# Mutating a nanobody against a phasin domain-containing protein

The target is a phasin domain-containing protein from Arhodomonas aquaeolei: METGPETPSMPRPDWSAMLTPQRELMEAWLGFAEQLTRLHMDTMRRCMELALEETRCMMAVHDERSLQDYWQHQRGFLEELDTTIGQELQGVRSLGERLAREVTHTAPAGEGETRANDAA

The starting nanobody, numbered sequentially along its chain: EVQLVESGGGQVETGGSLRLSCQASGSVDSISRMAWFRQRPGKEREFVATIATYDGYITYGSSVKGRFTISRDNAKSTVYLQMNSLKPEDTAVYYCYAPLGDGYSWGQGTQVTVSS

Here is the predicted structure of the unmutated complex.
């Protein structure tokens, strides 16, 4: 009847159980840092592309018609810039919320939580 | 020099769908993004959607977000605008647009009419 493979008790907590909260915190931080880095690099690249395109478009203005074309182009540029900034802010908020949940998942209900879960 | 040719316009009932196409030809390697604009009767041209060539990043104008989808076929230098849940206020001439290093390229426009 008795099973012999597991030691039935240890006089003190096993090493793995004592390190589990520290591993979860480190994994949460590494995931956050990796995703935040990707987010910032993507945003920087898009902003550089927009700046180069904007410079080319400004240099193409030479008469009233090309000025009118430039103004129409600016409507798309402003929308893309706004979308890029909004996506960055939303991404940072979402990553911060995920990190906060991972860090505080052992906390009593409601104490560490904020309104940040509406960022999605 | 880049030439843009739109197709796919027509008349459709409210709530219907249409798919517009824009094919680029010529010096297409210089295109950093392709976009759709529209001009409703009596109004200025307004931005509809854009897709960046480099990474496919998509931006929509607020009036069409959630209803329209822009996509690109890299192999054919063609951009599509899938228009769903069409409303009478979507009636306009739709233009394809590409900024270039030395100017601007606009298509001829295609008429989309949404009837009540």
């Amino acid at each position: 009847m008795e099973t012999g493979p597991e030691t039935p008790s240890m006089p003190r907590p096993d090493w793995s159980a004592m390190l589990t909260p520290q591993r979860e915190l480190m994994e949460a931080w590494l995931g956050f840092a990796e995703q935040l880095t990707r987010l910032h690099m993507d945003t920087m690249r898009r902003c550089m592309e927009l700046a180069l395109e904007e410079t080319r478009c400004m240099m193409a203005v030479h008469d009233e018609r090309s000025l009118q074309d430039y103004w129409q182009h600016q409507r798309g540029f402003l929308e893309e810039l706004d979308t890029t900034i909004g996506q960055e802010l939303q991404g940072v908020r979402s990553l911060g919320e995920r990190l906060a949940r991972e860090v505080t998942h052992t906390a009593p209900a409601g104490e560490g939580e904020t309104r940040a879960n509406d960022a999605a | 020099e880049v030439q843009l040719v739109e197709s796919g316009g027509g008349q459709v009932e409210t709530g219907g769908s249409l798919r517009l196409s824009c094919q680029a030809s010529g010096s297409v390697d210089s295109i950093s993004r392709m976009a759709w604009f529209r001009q409703r009767p009596g109004k200025e041209r307004e931005f509809v959607a854009t897709i960046a060539t480099y990474d496919g990043y998509i931006t929509y104008g607020s009036s069409v977000k959630g209803r329209f989808t822009i996509s690109r076929d890299n192999a054919k230098s063609t951009v599509y605008l899938q228009m769903n849940s069409l409303k009478p206020e979507d009636t306009a001439v739709y233009y394809c647009y590409a900024p270039l290093g030395d100017g601007y390229s606009w298509g001829q426009g295609t008429q989309v009419t949404v009837s009540s």

All structures here are computer models, and all binding effects are predicted from them rather than measured.

## CDR2, CDR3 and the target's helices

The first variant changes binder Thr50 to Glu, Gly101 to Leu and Asp102 to Gln. The original residues graze target Glu80, Arg56 and Ala60, respectively. Compared with the starting sequence, it shows a large loss of predicted affinity. No reliable complex emerges, perhaps partly because Glu50 brings a negative charge toward target Glu80.

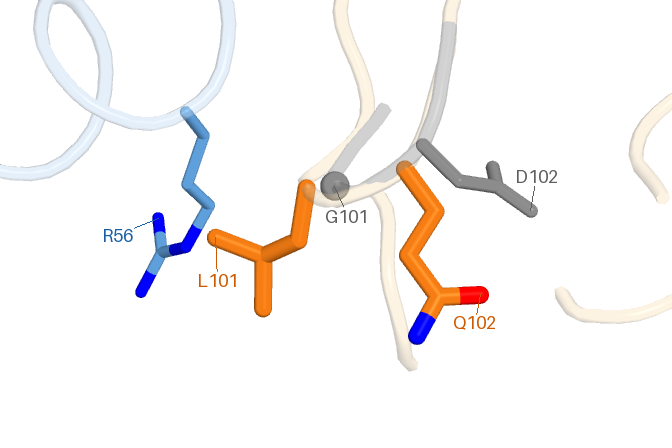
Gly101 to Leu and Asp102 to Gln are overlaid on the earlier pose near target Arg56, with old side chains gray, new ones orange and target residues blue. These views use one predicted model apiece and draw its polar contacts as dashes; some don't hold up in repeat predictions, and the text doesn't count them.

Next come Thr59 to Asn and Gly101 to Ala. Thr59 rests against target Glu79 and Glu80, while Gly101 skims Arg56. The computed result is a binding gain, and this variant becomes the parent sequence, the base for further mutations. Asn59 hydrogen-bonds to target Thr83 and Thr84 and meets Gln87, while Ala101 adds no contact. An amide plausibly suits these polar partners, although neither mutation is tested alone.

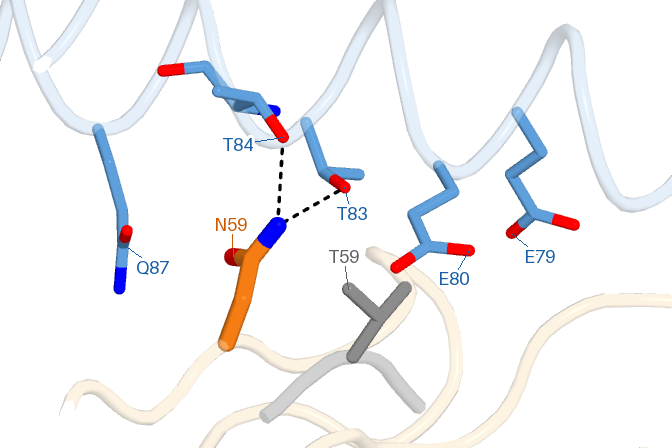
Thr59 to Asn is shown with target Glu79, Glu80, Thr83, Thr84 and Gln87.

Ala52 to Trp and Tyr97 to Lys replace an alanine with no stable partner and a ring lying against target His73. The prediction is a probable wash, so neither is kept. Trp52 lies against target Arg46, Glu49 and Leu50, but Lys97 hardly reaches Glu53. Packing gained at one site may offset packing lost at the other.

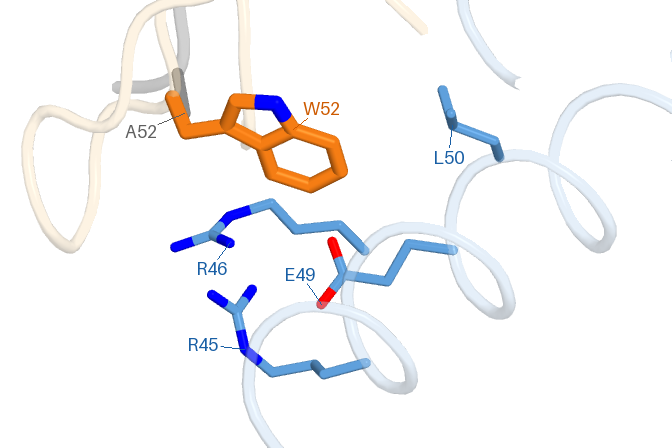
Ala52 to Trp is shown with target Arg45, Arg46, Glu49 and Leu50.

## Around the salt bridges

Binder Arg33 in CDR1 forms salt bridges with target Glu53 and Glu80, the Ile58 backbone bonds to target Gln87, and Pro99 touches target Glu53. Relative to the parent sequence, the binder carrying Arg33 to Asn, Ile58 to Thr and Pro99 to Ile shows a steep drop in predicted affinity. It cannot be placed reliably, possibly because a short, neutral asparagine cannot span two carboxylates.

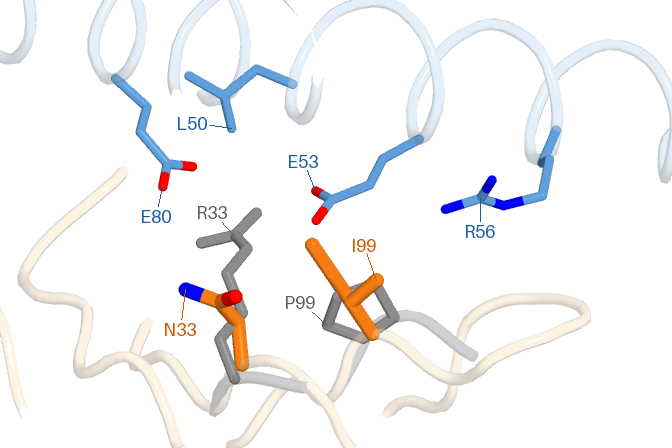
Arg33 to Asn and Pro99 to Ile are overlaid on the earlier pose near target Glu53, Arg56 and Glu80.

Arg33 to Tyr alters the same site, alongside Tyr57 to Leu in CDR2, where the tyrosine contacts target Arg46 and hydrogen-bonds to Gln87. Modelled binding falls far below that of the parent sequence. The geometry is uncertain, but tyrosine lacks arginine's charge and leucine has no hydroxyl, so either could be costly.

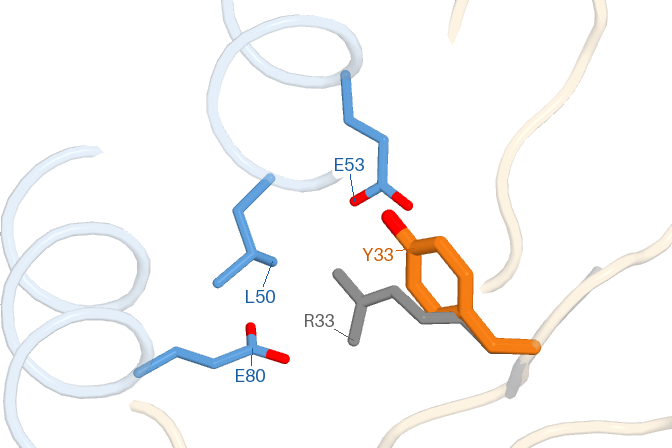
Arg33 to Tyr is overlaid on the earlier pose near target Leu50, Glu53 and Glu80.

Asn59 to Thr and Pro99 to Ser change the binder's partners for target Thr83, Thr84 and Gln87, and for Glu53. Severe impairment is predicted, with no dependable structure. Since the starting design accommodates Thr59, suspicion leans toward Ser99, though no contacts explain the loss.

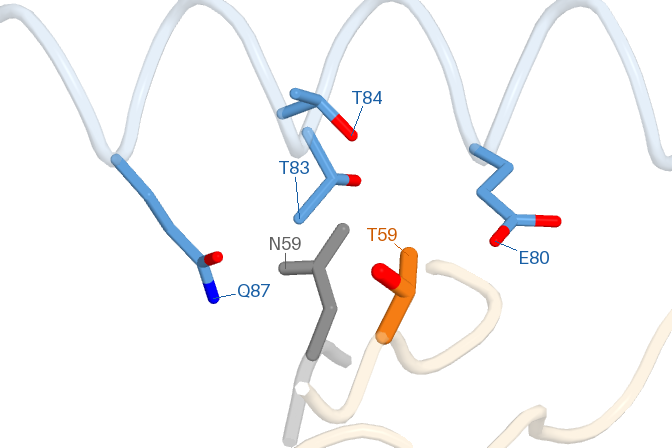
Asn59 to Thr is shown with target Glu80, Thr83, Thr84 and Gln87.

Another variant combines Asp55 to Leu, Tyr57 to Glu and Ala101 to Val. Asp55 pairs with target Arg45 and Arg46, Tyr57 meets target Arg46 and Gln87, and Ala101 brushes target Arg56. Against the parent sequence, it shows much lower predicted affinity and no clear placement. Removing both salt bridges and an aromatic surface from CDR2 is a plausible cause.

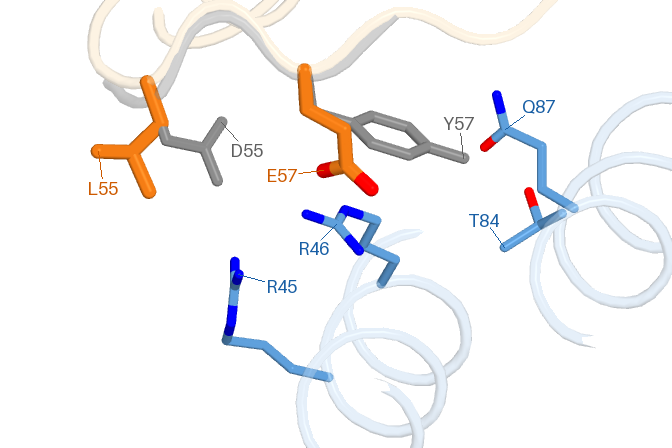
Asp55 to Leu and Tyr57 to Glu are overlaid on the earlier pose near target Arg45, Arg46 and Gln87.

## Target Glu53 and the CDR2 contacts

Ala52 to Trp and Tyr97 to Lys return, now with Pro99 to Ala. In the parent sequence, Ala52 lacks a partner, Tyr97 touches target His73 and Pro99 touches target Glu53. The result is a predicted binding gain, and all three mutations are carried forward. Trp52 settles against target Arg46 and Glu49, and Lys97 now forms a salt bridge with target Glu53. Only Ala99 distinguishes this variant from the earlier pair, suggesting that removing proline lets lysine reach the carboxylate.

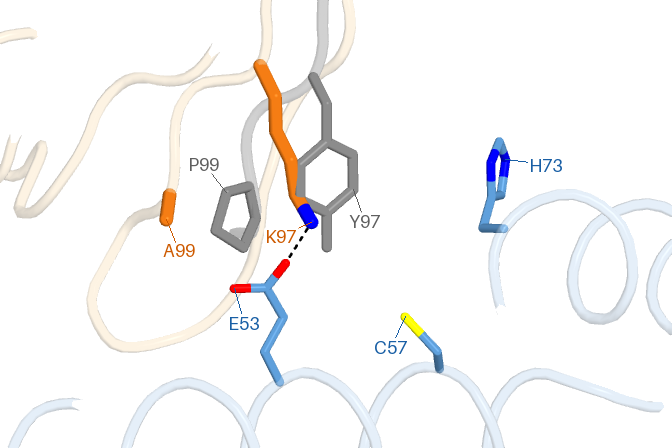
Tyr97 to Lys and Pro99 to Ala are shown with target Glu53, Cys57 and His73.

Trp52 to Ala and Lys97 to Tyr revert the residues facing target Arg46, Glu49 and Glu53, leaving Ala99 in place. The prediction is marked impairment. Ala52 makes no lasting contact, and Tyr97 leans on target Phe77 with no salt bridge. Ala99 therefore seems to help only in company with Trp52, Lys97 or both.

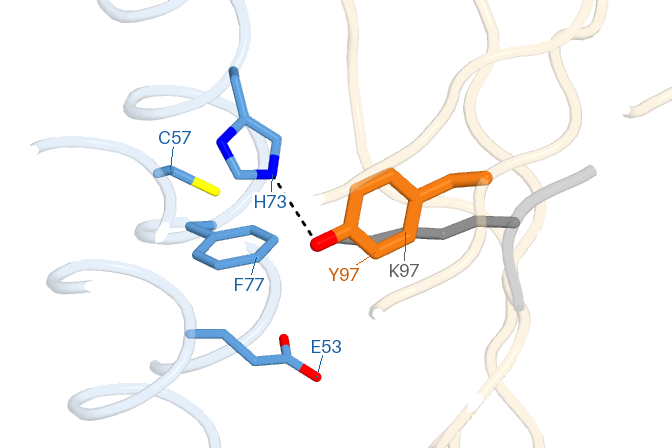
Lys97 to Tyr is shown with target Glu53, Cys57, His73 and Phe77.

Next are Tyr57 to Leu, Lys97 to Ile and Ala101 to Gln. Tyr57 engages target Arg46 and Gln87, Lys97 pairs with target Glu53, and the Ala101 backbone now bonds to target Arg56. Compared with the parent sequence, this binder shows a large loss of expected affinity. Its position is unresolved, perhaps because aliphatic side chains can supply neither Tyr57's hydrogen bond nor Lys97's charge.

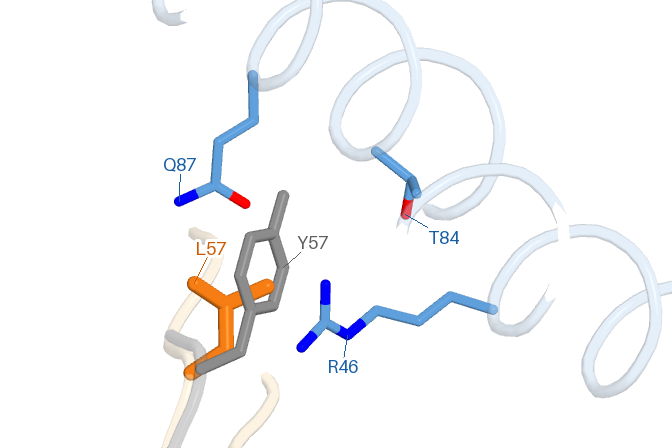
Tyr57 to Leu is shown with target Arg46, Thr84 and Gln87.

Arg33 to Tyr, Asn59 to Met and Tyr104 to Thr involve three target patches: Glu53 and Glu80; Thr83, Thr84 and Gln87; and Glu53 and Cys57. Computed binding comes out far weaker than for the parent sequence, with no trustworthy complex. Losing arginine's charge and asparagine's hydrogen bonds together could account for this.

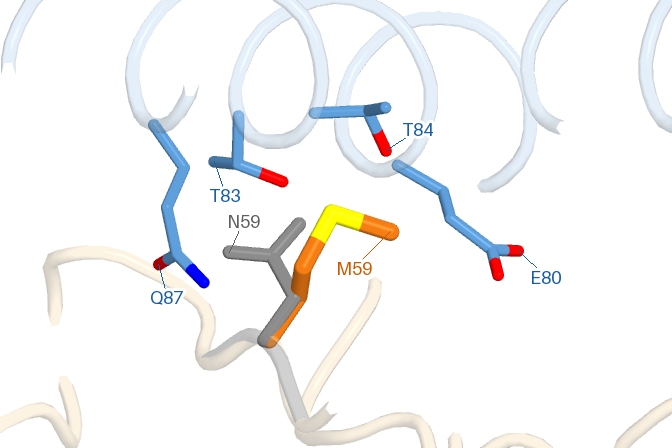
Asn59 to Met is overlaid on the earlier pose near target Thr83, Thr84 and Gln87.

Arg33 to Lys and Tyr104 to Phe exchange the residue bridging target Glu53 and Glu80 and the ring touching target Glu53 and Cys57. Substantial impairment is predicted. Lys33 keeps both salt bridges, Phe104 retains only target Cys57, and the framework loses contacts with target Gln72 and His73. Charge alone may not replace arginine's broad guanidinium group, though Phe104 could also contribute.

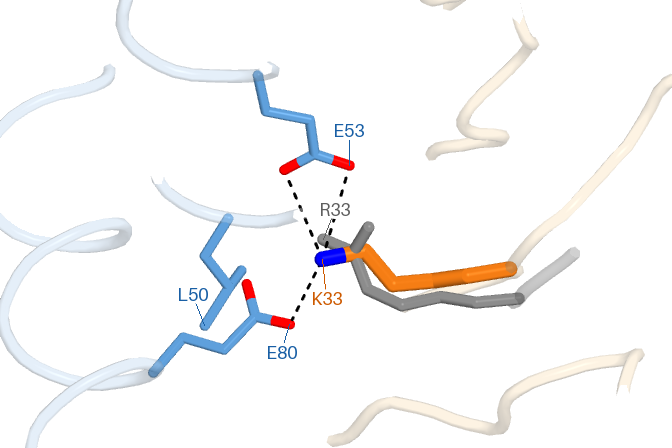
Arg33 to Lys is shown with target Leu50, Glu53 and Glu80.

Trp52 to Ala and Lys97 to Tyr, facing target Arg46, Glu49 and Glu53, now accompany Ala101 to Gly, where the backbone bonds to target Arg56. This binder shows far less predicted affinity than the parent sequence. Gly101 keeps its backbone bond and Tyr97 hydrogen-bonds to target Glu53, which apparently cannot make up for the missing salt bridge and tryptophan packing.

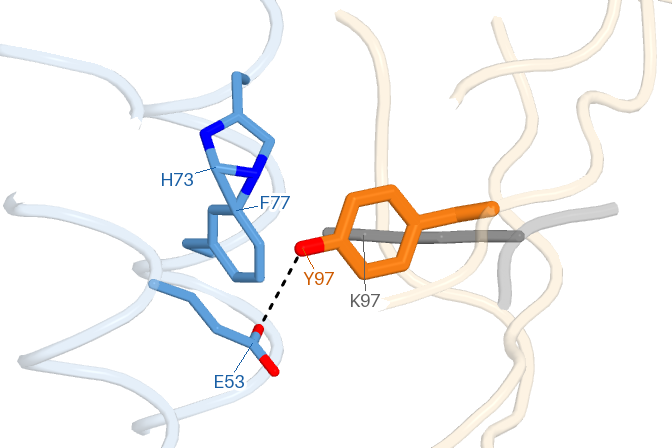
Lys97 to Tyr is shown with target Glu53, His73 and Phe77.

## The rim near target Glu49 and Arg56

Asp102 to Ile and Tyr104 to Asn alter CDR3 where it grazes target Arg56 and rests on Glu53 and Cys57. The result is predicted binding on a par with the parent sequence, which stays in place. Ile102 remains peripheral, while Asn104 hydrogen-bonds to target Glu53, perhaps compensating for the lost ring.

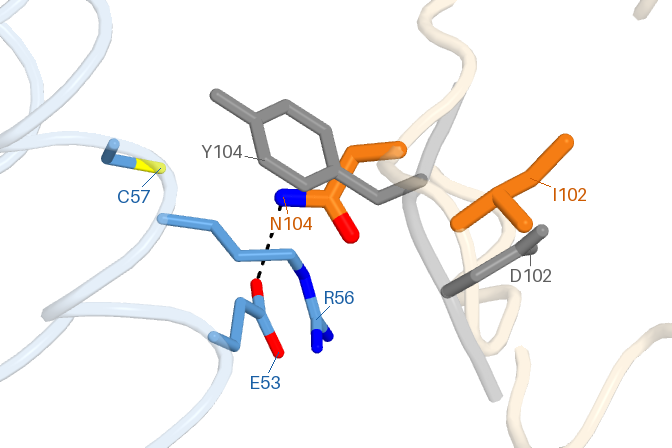
Asp102 to Ile and Tyr104 to Asn are shown with target Glu53, Arg56 and Cys57.

Ser32 to Gly and Tyr54 to Gln replace residues in light contact with target Glu49 and Arg45, respectively. The models indicate a probable wash, and the parent sequence is retained. Neither new residue holds a contact, and there was presumably little to lose.

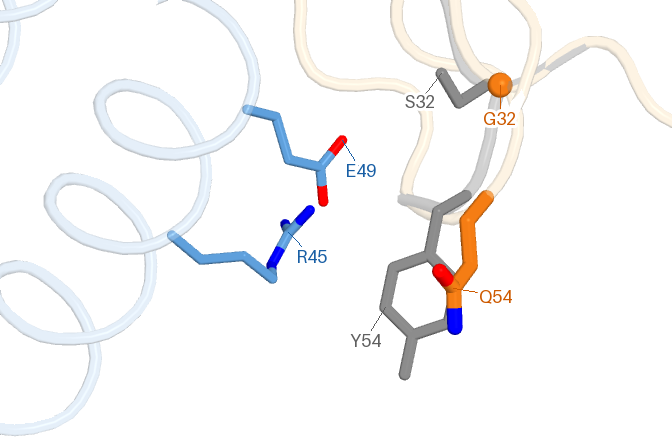
Ser32 to Gly and Tyr54 to Gln are shown with target Arg45 and Glu49.

Asp102 to Gly and Gly103 to Arg change two residues that skim target Arg56. Compared with the parent sequence, this binder shows a gain in predicted affinity, and both mutations are kept. The Gly102 backbone hydrogen-bonds to target Arg56, and Arg103 lies against that residue despite their like charges. Binder Ser32 gains a bond to target Glu49, while Tyr104 leaves target Cys57. Moving the glycine may let the loop fit well enough to outweigh the repulsion, but the two effects are not separated.

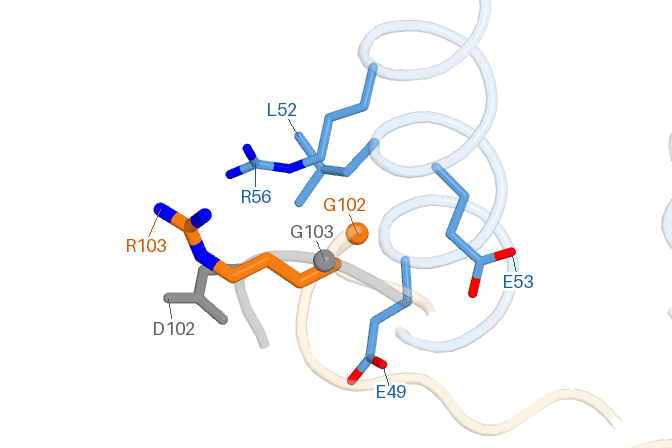
Asp102 to Gly and Gly103 to Arg are shown near target Glu49, Glu53 and Arg56, with the old binder overlaid on the new pose.

## The whole interface

The best design, predicted to bind far better than the starting nanobody, is: EVQLVESGGGQVETGGSLRLSCQASGSVDSISRMAWFRQRPGKEREFVATIWTYDGYINYGSSVKGRFTISRDNAKSTVYLQMNSLKPEDTAVYYCKAALAGRYSWGQGTQVTVSS

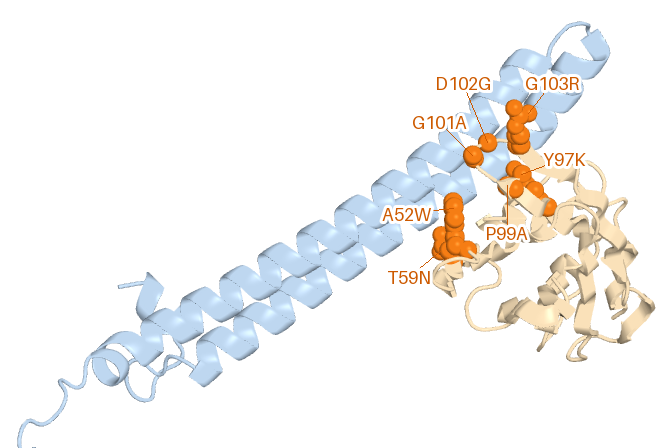
The final complex shows the target in pale blue and the binder in pale orange, with side chains that differ from the start as orange spheres.

The predictions favor positive charge facing the target's acidic patch: binder Arg33 between target Glu53 and Glu80, and binder Lys97 at Glu53, with a small Ala99 nearby. In CDR2, they favor aromatic Trp52 and Tyr57 and acidic Asp55 around target Arg46, plus the Asn59 amide at target Thr83 and Gln87. The binder's Gly102 and Arg103 together suit target Arg56, while framework Phe37, Phe47 and Trp106 cover the target helix from His73 to Glu80.

Binder positions 32, 54, 102 and 104 appear to tolerate some change. The models argue against replacing Arg33, even with lysine, removing the Tyr57 ring, or giving up Trp52 and Lys97 together, although each warning rests on variants with several mutations.